Substitutions in a minibinder against UPF0250 protein M5M_07085

The target is UPF0250 protein M5M_07085, from Gammaproteobacteria.

Target sequence: MSNQEPPKIEFPCENYPVKIMGDAGDELHALVVEVMERHVDGFHTGLISVRDSSKGRFQSLTVMITATGEDQLQAIFQDLKKNPVVRMVL

Starting binder sequence: QKYYRDKEEYGYKEDPFMAVMVGLVFDSADEAREFLDALLEMAKEEGRDPIRYRAVRAFIRILKRIVRELEQ

In silico complex, binder last:
């Protein structure tokens, strides 16, 4: 018998992919930049990769960060979810 | 047609920094299906992170239900 236990994230966690899906457009990108500049040392827009949905209504942004702790990730997620342009954060 | 509202960031209360926010209001089945397809593409990238994979699987189930309800 096996239980699926969630893995623990050990911090600092290099190359942690924060993934955001939301409504396509400049507002989503600007929000992600603003939030990451606030919480992530060494952030620059080159850390963002973007993929459009099939008809372009949504975008998936992946930001590669060094995650420094649970408090940092929680702050990032809370700030992102305040704006309704964001549909999902992982 | 019934639409889901965001169910308070459908996430994991046991691990709040990993809470996943989901805005699940769609104007049509076609729009919901487009979002589901994008999530399925993301899931291919996350297949080995058990926490993120569990959240993604739950969201896929919810979105599939939303699409079915919108198509009825």
């Amino acid at each position: 018998m096996s239980n699926q236990e969630p893995p623990k994230i050990e911090f600092p966690c290099e190359n942690y992919p924060v993934k955001i899906m939301g409504d396509a457009g400049d507002e989503l990108h600007a929000l992600v930049v603003e939030v990451m500049e606030r919480h992530v040392d060494g952030f620059h827009t080159g850390l963002i990769s973007v993929r459009d949905s099939s008809k372009g209504r949504f975008q998936s942004l992946t930001v590669m960060i060094t995650a420094t702790g649970e408090d940092q990730l929680q702050a990032i997620f809370q700030d992102l979810k305040k704006n309704p342009v964001v549909r999902m954060v992982l | 047609q019934k639409y889901y509202r965001d169910k308070e960031e459908y996430g994991y209360k046991e691990d709040p920094f990993m809470a996943v926010m989901v805005g699940l209001v769609f104007d049509s089945a076609d729009e919901a299906r487009e979002f589901l397809d994008a999530l399925l593409e993301m899931a291919k990238e996350e297949g080995r992170d058990p926490i993120r994979y569990r959240a993604v699987r739950a969201f896929i189930r919810i979105l599939k239900r939303i699409v079915r309800e919108l198509e009825q």

All structures and binding changes described here are computational predictions, not experimental observations.

1. Q: Val20, in the binder's third strand, only grazes the target's Met88 and Val89. Does phenylalanine in place of Val20 weaken the interaction? A: No, the predicted interaction tightens, and this mutant becomes the parent sequence. Phe20 packs against target Phe77, Lys81, Val86 and Val89, and its backbone hydrogen-bonds to that of Val89. The ring probably fills a largely hydrophobic site that valine is too small to occupy.

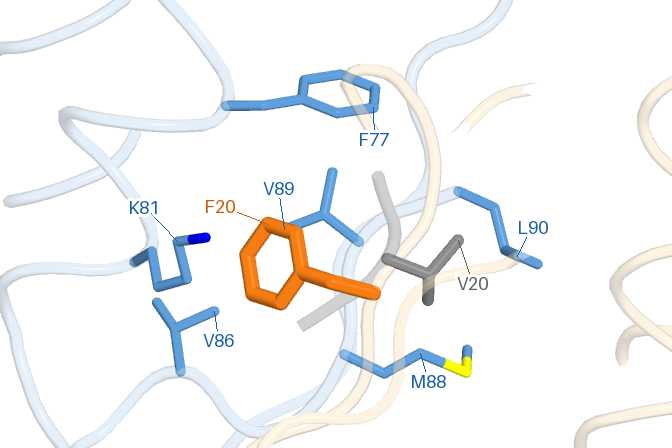
Phenylalanine (orange) in place of Val20 (gray), with target residues in blue, including Phe77, Lys81, Val86 and Val89. Only one of the repeated predictions is pictured each time, with dashes for its possible hydrogen bonds; the text goes by what most predictions agree on, which may be fewer bonds.

2. Q: Arg52, in the binder's second helix, touches target Tyr16 and Leu90 and hydrogen-bonds to Tyr16 and the Pro17 backbone. True or false: phenylalanine in place of Arg52 would favor binding. A: False; predicted binding is about the same, and the parent sequence stays. Phe52 keeps only the Leu90 contact. Binder Glu45 and Glu46 lose salt bridges, while binder Arg48 gains packing on target Pro17, perhaps compensating in part.

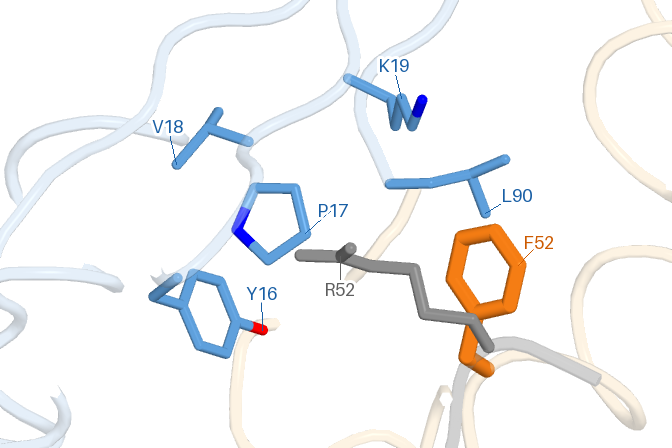
Phenylalanine in place of Arg52, with target Tyr16, Pro17 and Leu90.

3. Q: Phe35, in the binder's first helix, rests against target Met21, Phe58 and Arg87. Would arginine in place of Phe35 make binding worse or better? A: Neither, by prediction, so it is not kept. Arg35 touches the same residues, despite bringing a like charge near Arg87. Its long chain and flat tip may stand in for the ring.

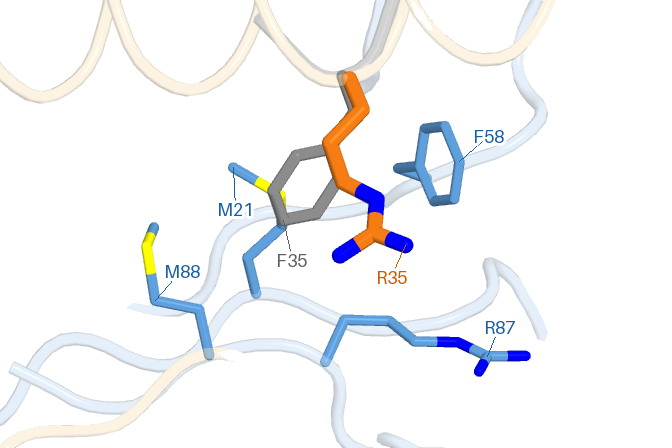
Arginine in place of Phe35, with target Met21, Phe58 and Arg87.

4. Q: Ser28, in a binder loop, lightly brushes target Arg57. Does tryptophan in place of Ser28 weaken the interaction? A: Yes, it is predicted to weaken it greatly, and the mutant is dropped. The complex cannot be modelled reliably, so there are no contacts to explain the loss. Possibly the loop needs a small polar residue to lead into the first helix.

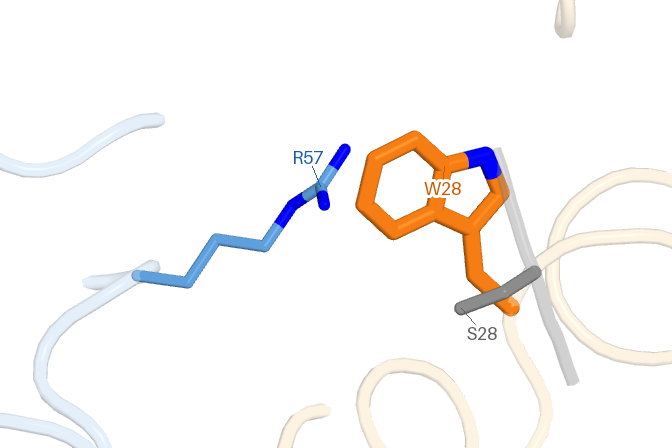
Tryptophan in place of Ser28, with target Arg57.

5. Q: Phe17, in the binder's third strand, lies against target Glu70 in the current parent sequence. True or false: threonine in place of Phe17 would favor binding. A: False; computed binding is essentially unaffected, and phenylalanine stays. Thr17 only skims target Ile9 and Tyr16, while binder Met18 picks up target Gln74. The ring appears dispensable.

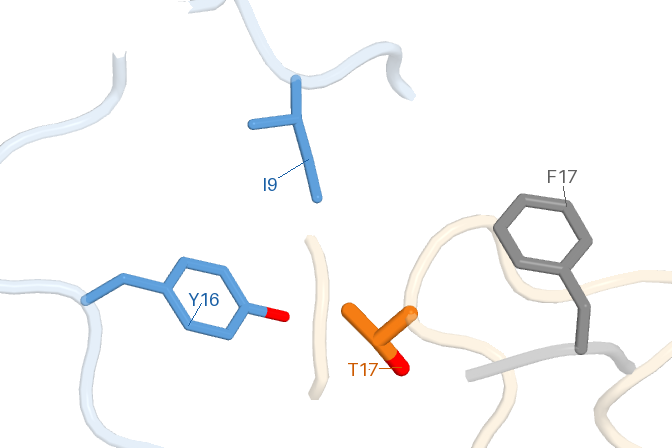
Threonine in place of Phe17, with the earlier binder overlaid on the new pose and target Ile9 and Tyr16 shown.

6. Q: Binder Phe35 still packs against target Met21, Phe58 and Arg87. Hypothetically, would isoleucine in place of Phe35 make binding worse or better? A: Worse, in the prediction, so the parent sequence stands. Ile35 keeps those partners, but binder Phe17 loses target Glu70 and binder Met42 loses target Met88. Since arginine is tolerated here, the trouble may be isoleucine's shorter, beta-branched shape rather than the missing aromatic ring.

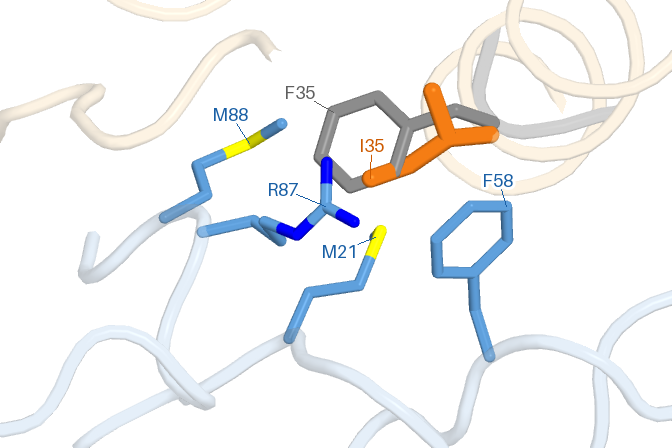
Isoleucine in place of Phe35, with target Met21, Phe58 and Arg87.

7. Q: Gly47, late in the binder's first helix, has no lasting contact with the target. Does arginine in place of Gly47 weaken the interaction? A: No, the modelled interaction tightens, and Arg47 joins Phe20 in the parent sequence. It makes no lasting contact either. Binder Glu46 gains packing on target Leu90, while binder Leu39 and Phe59 lose target Met88 and Leu90, respectively. These shifts do not clearly explain the gain; replacing a flexible glycine may steady the helix.

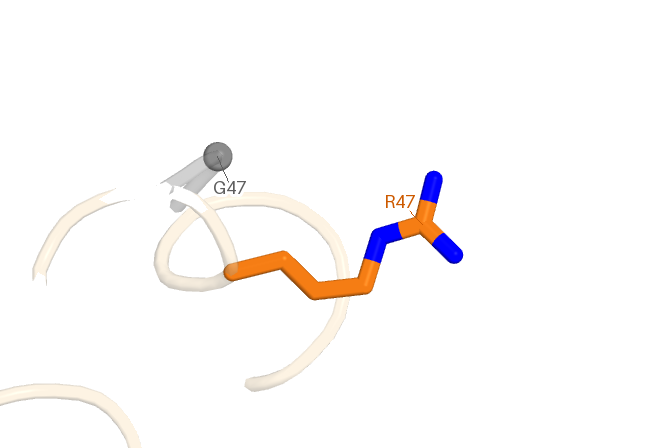
Arginine in place of Gly47, with no target residue near enough to show.

8. Q: In this parent sequence, binder Phe17 contacts target Ile9, Phe11, Tyr16, Glu70, Leu73 and Phe77. True or false: aspartate in place of Phe17 would favor binding. A: False; binding is expected to stay about level, and the substitution is left behind. Asp17 just reaches Tyr16 and Phe77. Binder Met42 gains target Met21, and binder Val56 loses target Leu90. As with threonine, the ring seems to matter less than its contacts suggest.

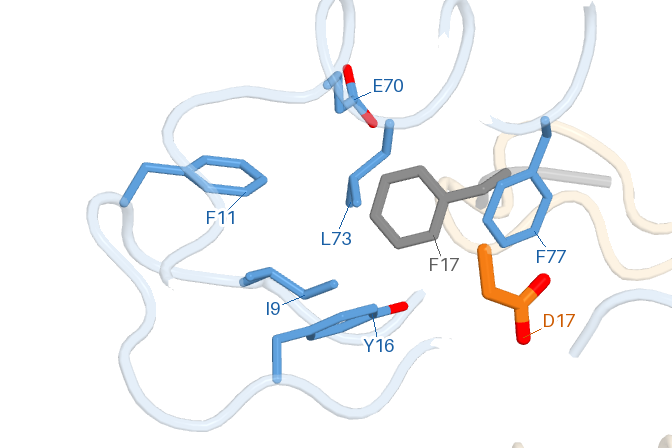
Aspartate in place of Phe17, with target Ile9, Phe11, Tyr16, Glu70, Leu73 and Phe77.

9. Q: Asp15, in the loop before the binder's third strand, makes no consistent target contact. Would glycine in place of Asp15 make binding worse or better? A: Better, as computed, and Gly15 is carried forward. It only grazes target Glu70, but binder Pro16 now packs against target Ile9 and Phe11, and binder Phe17 trades target Phe11, Glu70 and Leu73 for Leu90. Glycine may let the loop settle differently, and removing a negative charge near Glu70 could also help.

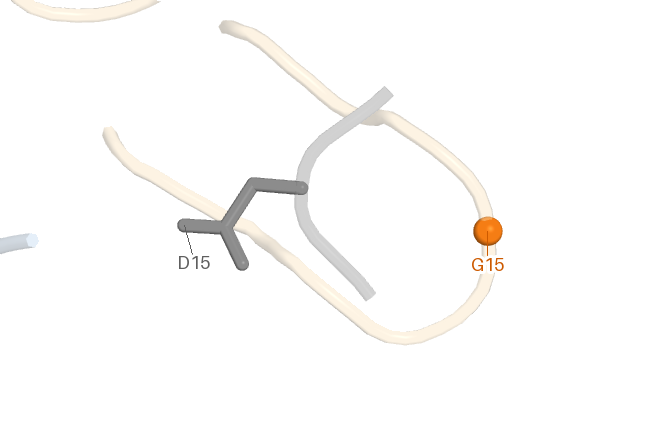
Glycine in place of Asp15, with the earlier binder overlaid on the new pose and no target residue near enough to show.

10. Q: Met18, in the binder's third strand, sits against target Leu73, Gln74 and Phe77. Does histidine in place of Met18 weaken the interaction? A: No, the predicted interaction is essentially unaffected, and methionine stays. His18 retains only Phe77, where contact between the rings may make up for the lost packing.

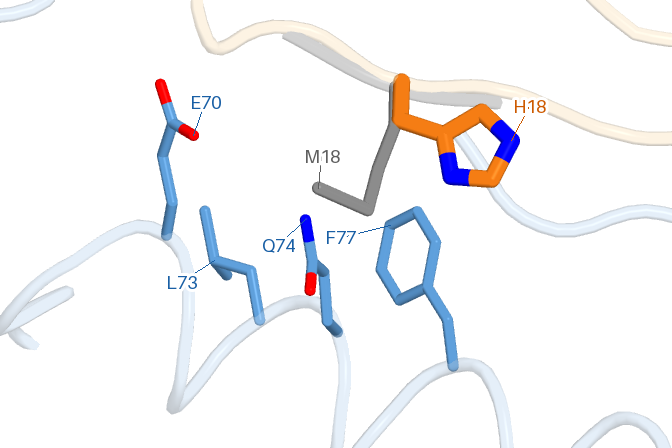
Histidine in place of Met18, with target Leu73, Gln74 and Phe77.

11. Q: Ile51, in the binder's second helix, makes glancing contact with target Pro7. True or false: valine in place of Ile51 would favor binding. A: False; modelled binding hardly moves, and the parent sequence is unchanged. Val51 does pack against Pro7, but exchanging similar side chains beside this target loop probably matters little.

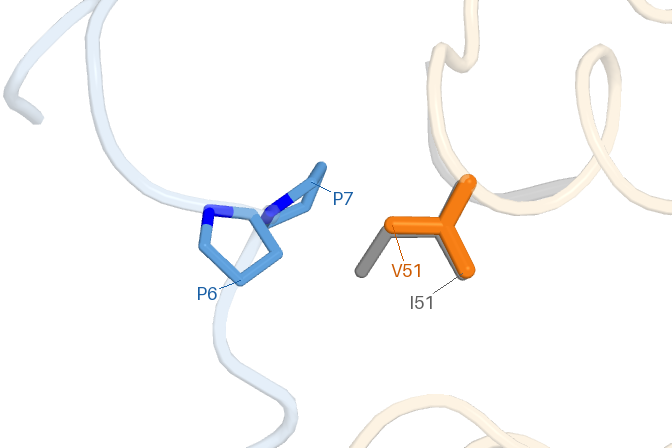
Valine in place of Ile51, with target Pro6 and Pro7.

12. Q: Ala38, in the binder's first helix, touches target Met21. Hypothetically, would methionine in place of Ala38 make binding worse or better? A: Neither, according to the prediction, so alanine remains. Met38 keeps that contact and extends to target Asp52, Ser53, Phe58, Gln59 and Ser60, while binder Met42 also reaches target Met21. Much of the added surface is polar and may offer a hydrophobic chain little reward.

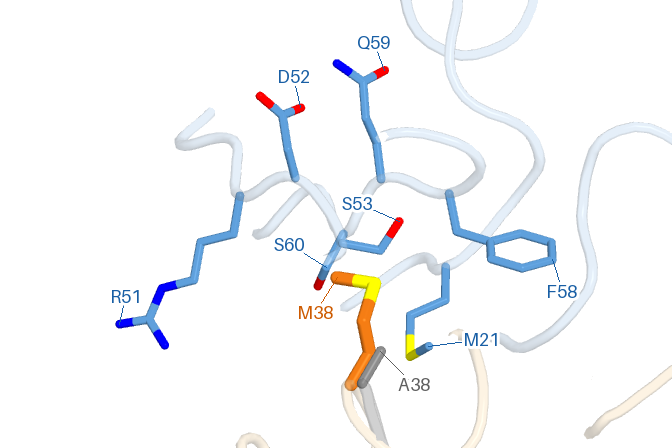
Methionine in place of Ala38, with target Met21, Asp52, Ser53, Phe58, Gln59 and Ser60.

13. Q: Glu31, in the binder's first helix, leans on target Arg57 and Phe58. Does histidine in place of Glu31 weaken the interaction? A: No, the computed interaction is much the same, and the mutant is not kept. His31 touches the same residues, suggesting that packing matters more than charge here. Binder Asp30 gains a backbone hydrogen bond to Arg57, and binder Phe17 loses target Ile9.

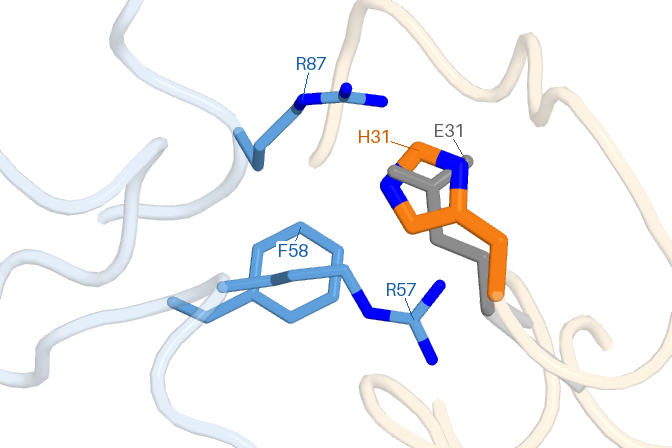
Histidine in place of Glu31, with target Arg57, Phe58 and Arg87.

14. Q: Met42, in the binder's first helix, packs against target Lys19, Met88 and Leu90. True or false: asparagine in place of Met42 would favor binding. A: False; no real change is predicted, and methionine stays. Asn42 touches Lys19 and hydrogen-bonds to it and to target Ser60. Binder Glu41 gains target Arg51, while binder Ala38 and Glu46 lose packing on target Met21 and Lys19, respectively. The polar bonds may offset the lost hydrophobic contact.

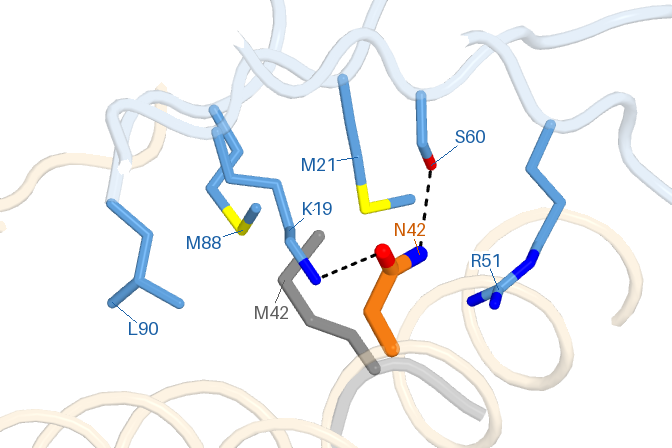
Asparagine in place of Met42, with target Lys19, Ser60, Met88 and Leu90.

15. Q: Binder Ala38 still rests on target Met21. Would glutamate in place of Ala38 make binding worse or better? A: Neither, as modelled, and the parent sequence stands. Glu38 keeps that contact, touches target Ser53 and forms a salt bridge with target Arg51, while binder Glu46 loses packing on target Lys19. The bridge may only repay the cost of drawing the charges out of water.

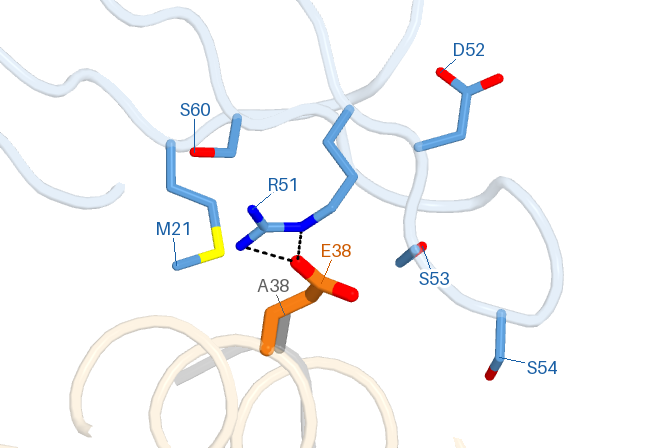
Glutamate in place of Ala38, with target Met21, Arg51 and Ser53.

16. Q: Glu9, in the binder's second strand, packs against target Lys81 and forms a salt bridge with it. Does aspartate in place of Glu9 weaken the interaction? A: No, the interaction is predicted to be about as strong, and glutamate stays. The shorter Asp9 scarcely reaches Lys81, and binder Phe17 loses target Ile9. The salt bridge apparently contributes little.

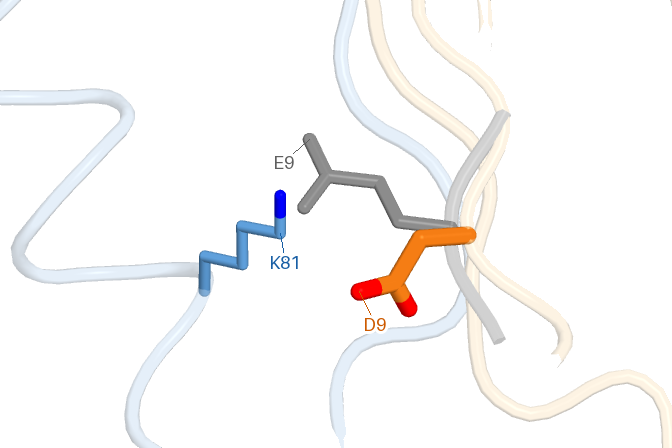
Aspartate in place of Glu9, with target Lys81.

The best design carries Gly15, Phe20 and Arg47, and is predicted to bind far better than the start, with a confidently modelled interface.

Final sequence: QKYYRDKEEYGYKEGPFMAFMVGLVFDSADEAREFLDALLEMAKEERRDPIRYRAVRAFIRILKRIVRELEQ

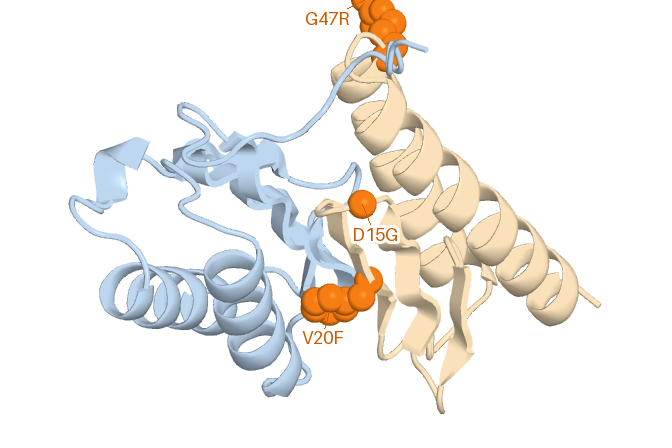
The final complex, with the target pale blue, the binder pale orange and side chains that differ from the start as orange spheres.

Against this target, the predictions favor a binder strand that pairs with the backbone of target Arg87 and Val89 through positions 22 and 20, with a large hydrophobic ring at 20 beside target Phe77. In the binder's first helix, hydrophobic Phe35, Leu39 and Met42 cover the patch around target Met21 and Met88. Acidic binder residues flank them: Asp30 and Glu34 meet target Lys55 and Arg57, and Glu45 and Glu46 meet target Lys19, although none of these acids is varied here. Outside the main contacts, the predictions prefer glycine to aspartate at binder position 15, and arginine to glycine at 47.

Binder positions 9, 17, 18, 31, 38, 42, 51 and 52 tolerate the substitutions tried, and extra contacts there bring no predicted gain. The predictions argue against bulky tryptophan at loop position 28 and beta-branched isoleucine at 35, where a longer side chain with a flat end appears to fit better.